A minibinder for a DUF5678 domain-containing protein

A surface that mixes hydrophobic side chains, exposed backbone and charged groups asks a partner to cover the first without stranding the others away from water. The DUF5678 domain-containing protein from Acidobacteriota poses this problem to a 74-residue helical minibinder. All structures and binding outcomes here are predictions, with no measurements behind them.

Target sequence: MATLEQIINEARALTPAERRRLHQVLERELEQPAPAKESKPAYPTHEQERAWLEAHRDEYLGEWVALDGDRLLAHGPDARKVYEAARAKGVEAPFVERVQPKVDAFMGGWL

Starting binder: SPRLRRLIERFFRIFPRYMRERTERDLMALFSILDQVLEEDEFWDAFQGKPLPNHSDVLYVISLYRIWKRRNGQ

A model of the two together, with the target as the first chain:
Amino acid sequence: MATLEQIINEARALTPAERRRLHQVLERELEQPAPAKESKPAYPTHEQERAWLEAHRDEYLGEWVALDGDRLLAHGPDARKVYEAARAKGVEAPFVERVQPKVDAFMGGWL
Amino acid sequence: SPRLRRLIERFFRIFPRYMRERTERDLMALFSILDQVLEEDEFWDAFQGKPLPNHSDVLYVISLYRIWKRRNGQ
């Protein structure tokens, strides 16, 4: 059984092109629909998830939510539990964020 | 522990650089740290307590790590 350290060391023996290809394979496993292509795979914008947060802020204020598009998978006070609950429903990379009050959402919403 | 704290600090130092530049070197460094901290309550406490603009991006990297680990040695 290969350890993570052994796998990392093996990856370091790869050419730069092979390492880029490996990175792309890993991201394909988590791929979501993307509106555009650039020099690398499109990074998800999470437009639906962010709209959901704006629409439901008061309802879930202070909780963590796990979303897949406009679908709420889990919510609660513990981010790890919310993340794991969403994964148990078959979503490997859910969008998970804490629902902030408007003052705190200012800091969280500006990136 | 001091060692665990230093690992967690390193993770959150490398993470934003990885998200900007998306290099394999940084991703593998993040994976090496996750191998040591992912099951520790202190890591999740730091994650929840940080004023991150994009907590979901950290979980994205964790999901990549879980896929990588599952496929390459569990």
């Amino acid at each position: 059984m290969a350890t993570l350290e052994q796998i990392i060391n093996e990856a370091r023996a790869l050419t730069p092109a092979e390492r880029r290809r490996l990175h792309q394979v890993l991201e394909r496993e988590l791929e979501q629909p993307a509106p555009a292509k650039e020099s690398k795979p499109a990074y998800p914008t999470h437009e639906q998830e962010r709209a959901w947060l704006e629409a439901h802020r008061d309802e879930y204020l202070g909780e963590w939510v796990a979303l897949d598009g406009d679908r709420l998978l889990a919510h609660g006070p513990d981010a790890r539990k919310v993340y794991e609950a969403a994964r148990a429903k078959g979503v490997e990379a859910p969008f998970v964020e804490r629902v902030q009050p408007k003052v705190d959402a200012f800091m969280g919403g500006w990136l | 522990s001091p060692r665990l704290r230093r690992l967690i600090e390193r993770f959150f130092r490398i993470f934003p650089r990885y998200m900007r530049e998306r290099t394999e070197r940084d991703l593998m460094a993040l994976f090496s740290i996750l191998d040591q901290v992912l099951e520790e309550d202190e890591f999740w406490d730091a994650f929840q307590g940080k004023p991150l603009p994009n907590h979901s991006d950290v979980l994205y990297v964790i999901s990549l790590y879980r896929i990588w680990k599952r496929r390459n040695g569990q």

The binder's fourth helix lies against target Tyr83 and the strand from Phe95 to Glu97, while its third helix meets target Trp64, Ala79 and Arg80. Each mutant is made from, and compared with, the best design so far.

The mutant combining leucine 59 to phenylalanine with isoleucine 67 to lysine has far higher predicted affinity. Both positions lie in the fourth helix. Binder Leu59 rests on target Tyr83 and Val96, whereas phenylalanine also reaches Trp64 and Ala79 in a shifted pose. Lysine only grazes target Glu92, against which isoleucine packs. The ring plausibly fills the hydrophobic site better, though neither substitution is isolated. Both are carried forward.

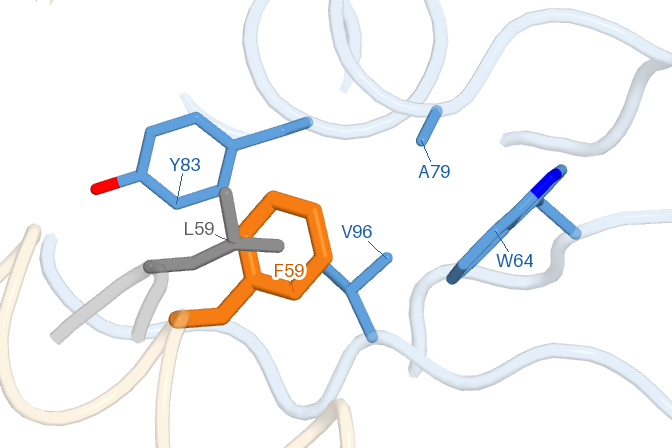
Leucine 59 to phenylalanine, with the old side chain gray, the new one orange, and target Trp64, Ala79, Tyr83 and Val96 blue. The close-ups each come from a single predicted structure, whose polar contacts are dashed; the discussion ignores those that don't recur across predictions.

Once aspartate 45 to glutamate is introduced, the modelled interaction weakens sharply. Neither side chain at this third-helix position makes lasting contact with the target. The pose shifts, but the contacts do not explain the loss.

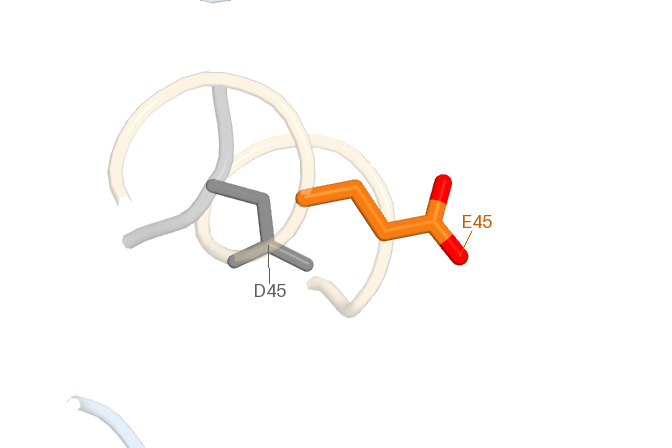
Aspartate 45 to glutamate, with no target residue near enough to draw.

For leucine 38 to asparagine with phenylalanine 59 to methionine, the computed verdict is a large loss. Binder Leu38, in a loop, only brushes target Arg80, so removal of the well-packed ring is the more obvious suspect. The mutant cannot be placed reliably on the target, however, and its contacts are unknown.

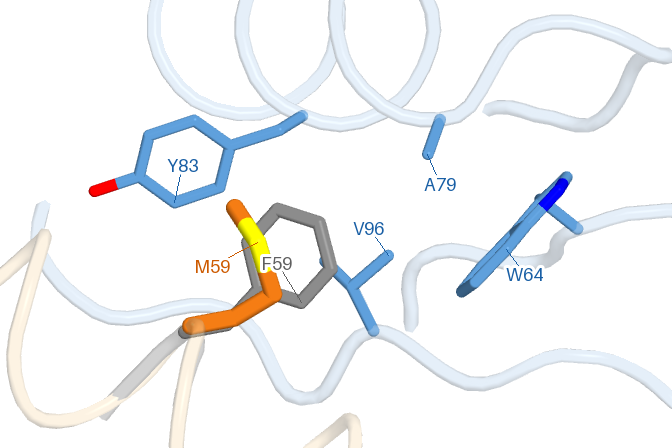
Phenylalanine 59 to methionine, overlaid on the earlier pose beside target Trp64, Ala79, Tyr83 and Val96.

If the binder takes on leucine 27 to phenylalanine and leucine 38 to phenylalanine, its engagement is expected to stay about the same. Binder Phe27, in the second helix, gains packing against target His23, while Phe38 merely skims target Arg80 and Glu84. Losses in the shifted pose, including the salt bridge from binder Asp41 to target Arg80, may offset the gains. Neither substitution is kept.

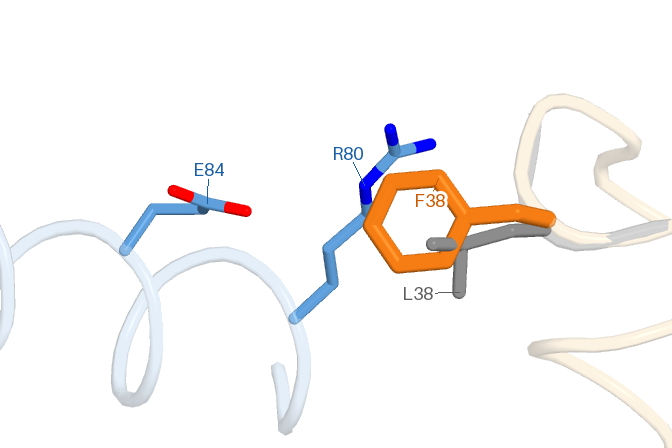
Leucine 38 to phenylalanine, near target Arg80 and Glu84.

The serine 63 to glutamate mutant has lower predicted affinity. Both side chains at this fourth-helix position touch target Ala93, but the serine's hydrogen bond to target Tyr83 disappears and the pose moves. A small hydroxyl probably fits here better than a long carboxylate.

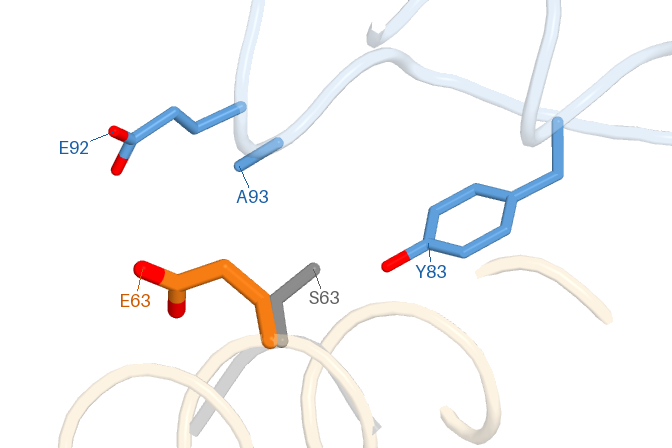
Serine 63 to glutamate, with target Tyr83, Glu92 and Ala93.

Once phenylalanine 59 to methionine is introduced alone, the predicted interaction weakens greatly. Methionine retains target Tyr83 and Val96 but gives up Trp64 and Ala79, repeating the contacts of the original leucine. Hydrophobicity alone seems insufficient: a flat, rigid ring apparently suits this site better than an aliphatic chain.

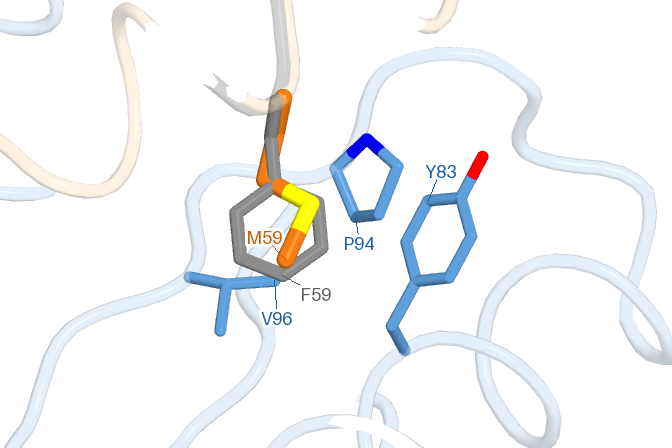
Phenylalanine 59 to methionine, with target Tyr83, Pro94 and Val96.

For asparagine 54 to alanine, the computed verdict is neutral. Either loop residue makes only glancing contact with target Glu97, so the amide appears dispensable. The best design so far retains asparagine.

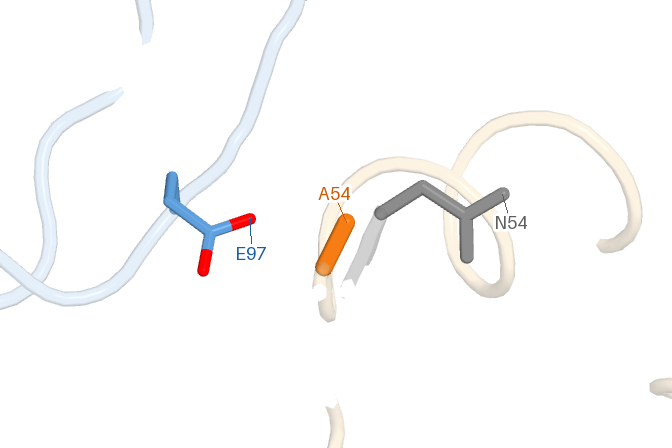
Asparagine 54 to alanine, beside target Glu97.

If the binder takes on leucine 38 to methionine and tryptophan 44 to histidine, its engagement is expected to be severely impaired. Methionine loses the leucine's faint contact with target Arg80, while histidine, in the third helix, still lies against that arginine. A broad indole is generally a better partner for a guanidinium group than a small imidazole, which may explain the loss, although the two substitutions cannot be separated.

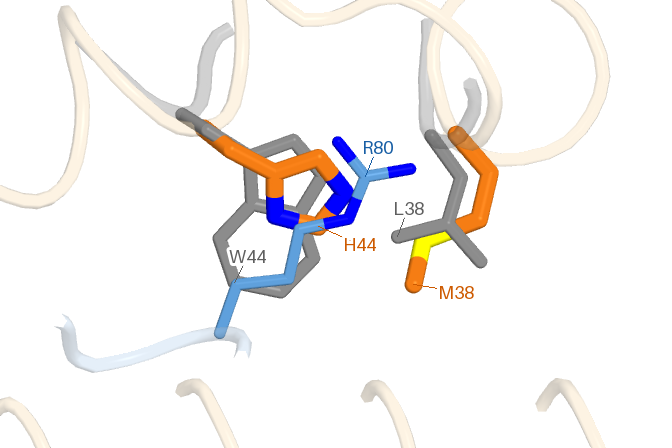
Tryptophan 44 to histidine and leucine 38 to methionine, around target Arg80.

The mutant pairing glutamate 21 to asparagine with phenylalanine 59 to tryptophan has far lower predicted affinity. No trustworthy pose emerges. Binder Glu21, in the first helix, scarcely reaches target Lys40, so the likelier cause is an indole too bulky for the space that phenylalanine occupies, though this is not tested alone.

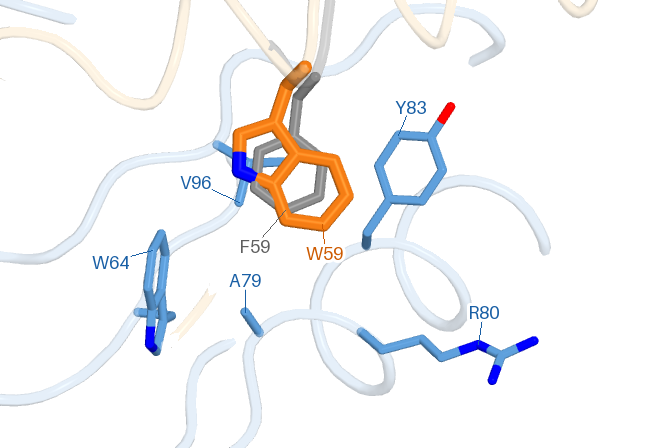
Phenylalanine 59 to tryptophan, with target Trp64, Ala79, Arg80, Tyr83 and Val96.

Once serine 56 to glutamine and tyrosine 60 to methionine enter the fourth helix, the modelled interaction weakens markedly. Binder Ser56 uses its backbone to hydrogen-bond with target Glu97 and the backbone of Val96. Glutamine still touches target Phe95 but loses both bonds as the pose shifts, perhaps because its length prevents close approach. Methionine also forfeits the tyrosine's packing against target Tyr43 and Pro44, so either change could be responsible.

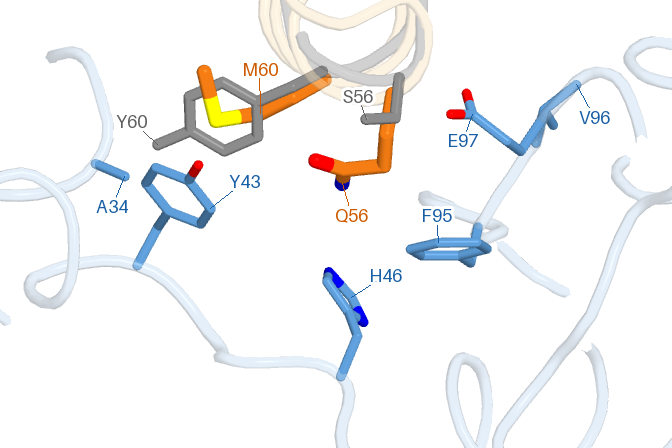
Serine 56 to glutamine and tyrosine 60 to methionine, with target residues including Tyr43, Phe95, Val96 and Glu97.

For tyrosine 60 to phenylalanine, the computed verdict is neutral, and tyrosine stays. Packing against target Tyr43 and Pro44 vanishes here too, at no evident cost. This points toward position 56 as the source of the preceding loss, without proving it.

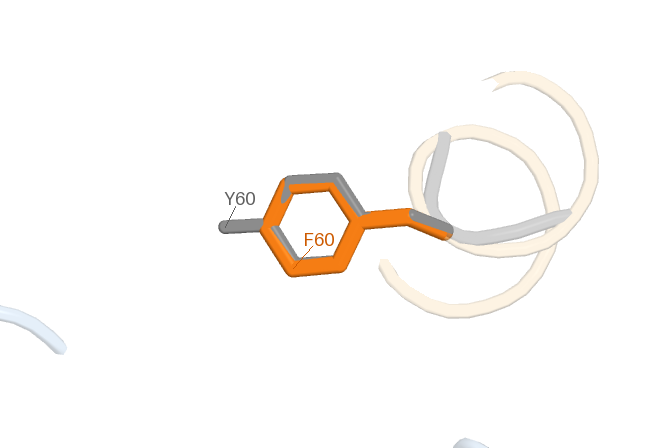
Tyrosine 60 to phenylalanine, with no target residue within drawing range.

If the binder takes on phenylalanine 47 to leucine, its engagement is expected to be enhanced. This third-helix residue touches target Trp64 and Ala79 in the starting design, but has no persistent target contact in the best design so far or in the mutant. The contacts leave the gain unexplained. Leucine is carried forward.

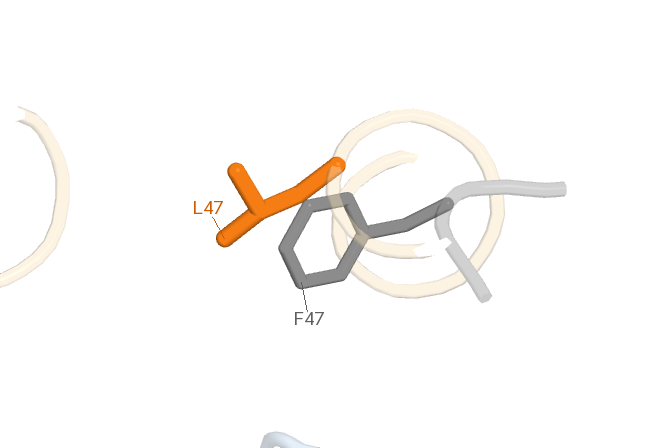
Phenylalanine 47 to leucine, with no target residue close enough to show.

The mutant carrying proline 51 to glutamate and arginine 70 to glutamine has similar predicted affinity and is not kept. Loop position 51 makes no stable target contact in either form. In the fourth helix, glutamine gives up the arginine's salt bridge to target Glu92, suggesting that this ion pair contributes little.

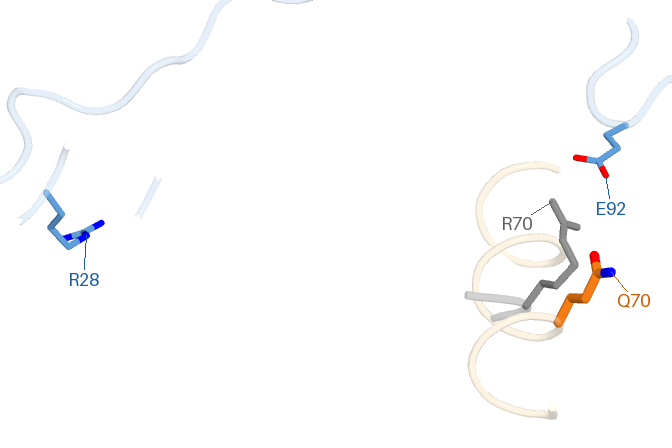
Arginine 70 to glutamine, with target Arg28 and Glu92.

Once proline 16 to glutamate and alanine 29 to valine are introduced, the predicted interaction strengthens. These positions, in the first and second helices, have no sustained target contact before or after. Elsewhere, binder Gln48 regains a hydrogen bond to the backbone of target Pro77, and binder Asp57 and Tyr60 settle against target Tyr43 and Ala93, respectively. Removing a proline may regularize the first helix, but the credit cannot be divided. Both substitutions are kept.

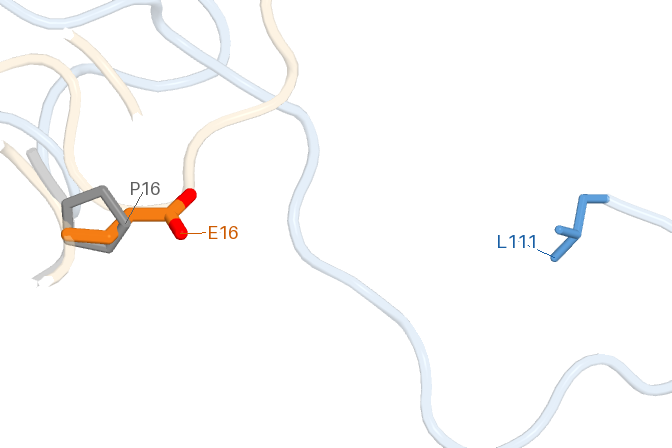
Proline 16 to glutamate, with target Leu111.

For histidine 55 to valine with arginine 66 to glutamate, both in the fourth helix, the computed verdict is a loss. Valine contacts target Trp64 and Glu97 but lacks the histidine's backbone hydrogen bond to the latter, and binder Ser56 loses its bond to target Val96. Glutamate relieves a like-charge pairing with target Arg87 but sacrifices the salt bridge to target Glu84. Either disruption could account for the result.

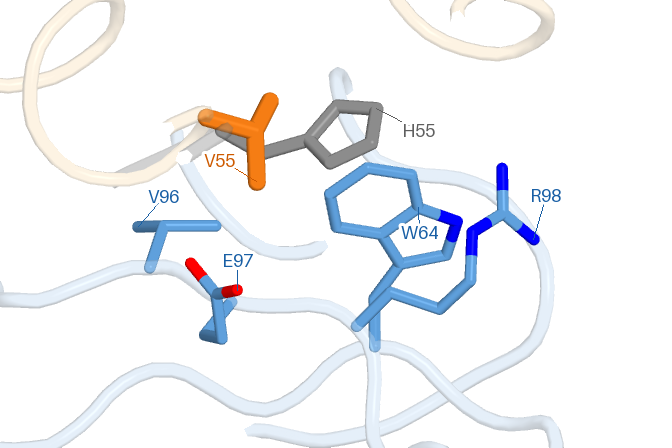
Histidine 55 to valine, with target Trp64, Val96, Glu97 and Arg98.

If the binder takes on glutamate 39 to alanine, its engagement is expected to be preserved. The loop loses a salt bridge to target Arg80, perhaps cheaply because water competes for such ion pairs and binder Asp41 can pair with the same arginine. Glutamate is retained.

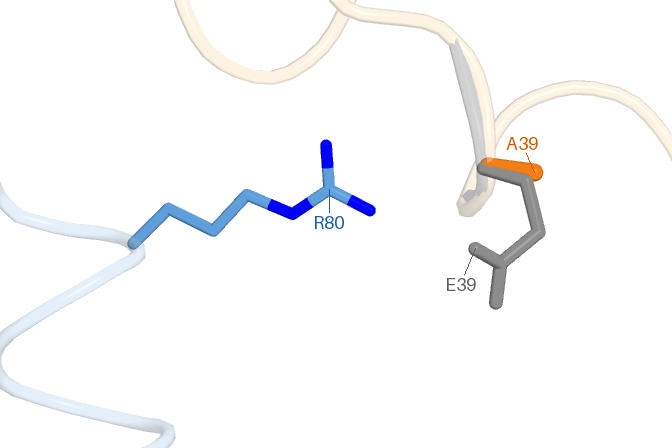
Glutamate 39 to alanine, beside target Arg80.

The mutant joining threonine 23 to glycine with serine 63 to alanine has far lower predicted affinity. Alanine still meets target Ala93, but the hydrogen bonds to target Tyr83 and the Glu92 backbone are gone. As with glutamate at this position, the missing hydroxyl is a plausible cause. Position 23 holds no target contact either way, although glycine could loosen its loop.

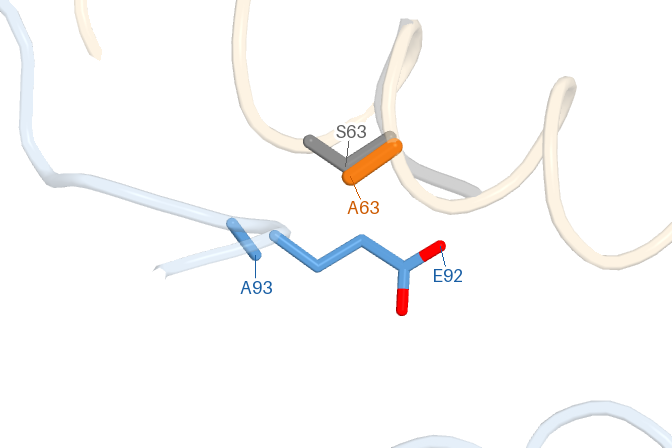
Serine 63 to alanine, with target Glu92 and Ala93.

The best design overall carries Glu16, Val29, Leu47, Phe59 and Lys67. It is predicted to bind far better than the start, through a confidently modelled interface.

Final binder: SPRLRRLIERFFRIFERYMRERTERDLMVLFSILDQVLEEDEFWDALQGKPLPNHSDVFYVISLYRKWKRRNGQ

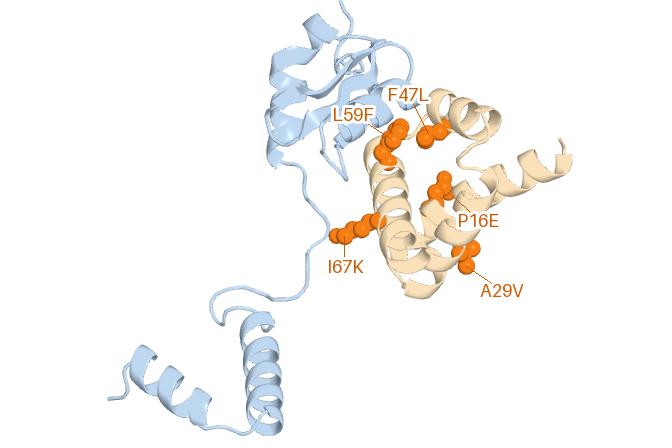
The final complex, with the target pale blue, the binder pale orange and the substituted side chains as orange spheres.

The predictions favor a helix that presents phenylalanine at position 59 to target Tyr83 and Val96, the contacts it retains in the final design. Methionine serves poorly there, and tryptophan is probably too large. They also favor a small hydroxyl at binder position 63, within hydrogen-bonding reach of target Tyr83. Paired substitutions suggest, less firmly, keeping binder His55 and a small Ser56 against the target strand, binder Trp44 over target Arg80, and binder Arg66 beside target Glu84.

The salt bridges from binder positions 39 and 70, the amide at 54 and the hydroxyl at 60 each appear optional. Away from direct contact, the predictions favor Leu47 and the pairing of Glu16 with Val29, and disfavor glutamate at 45. At the interface itself, they count against changes that replace the central phenyl ring or break the hydrogen bonds on either side of it.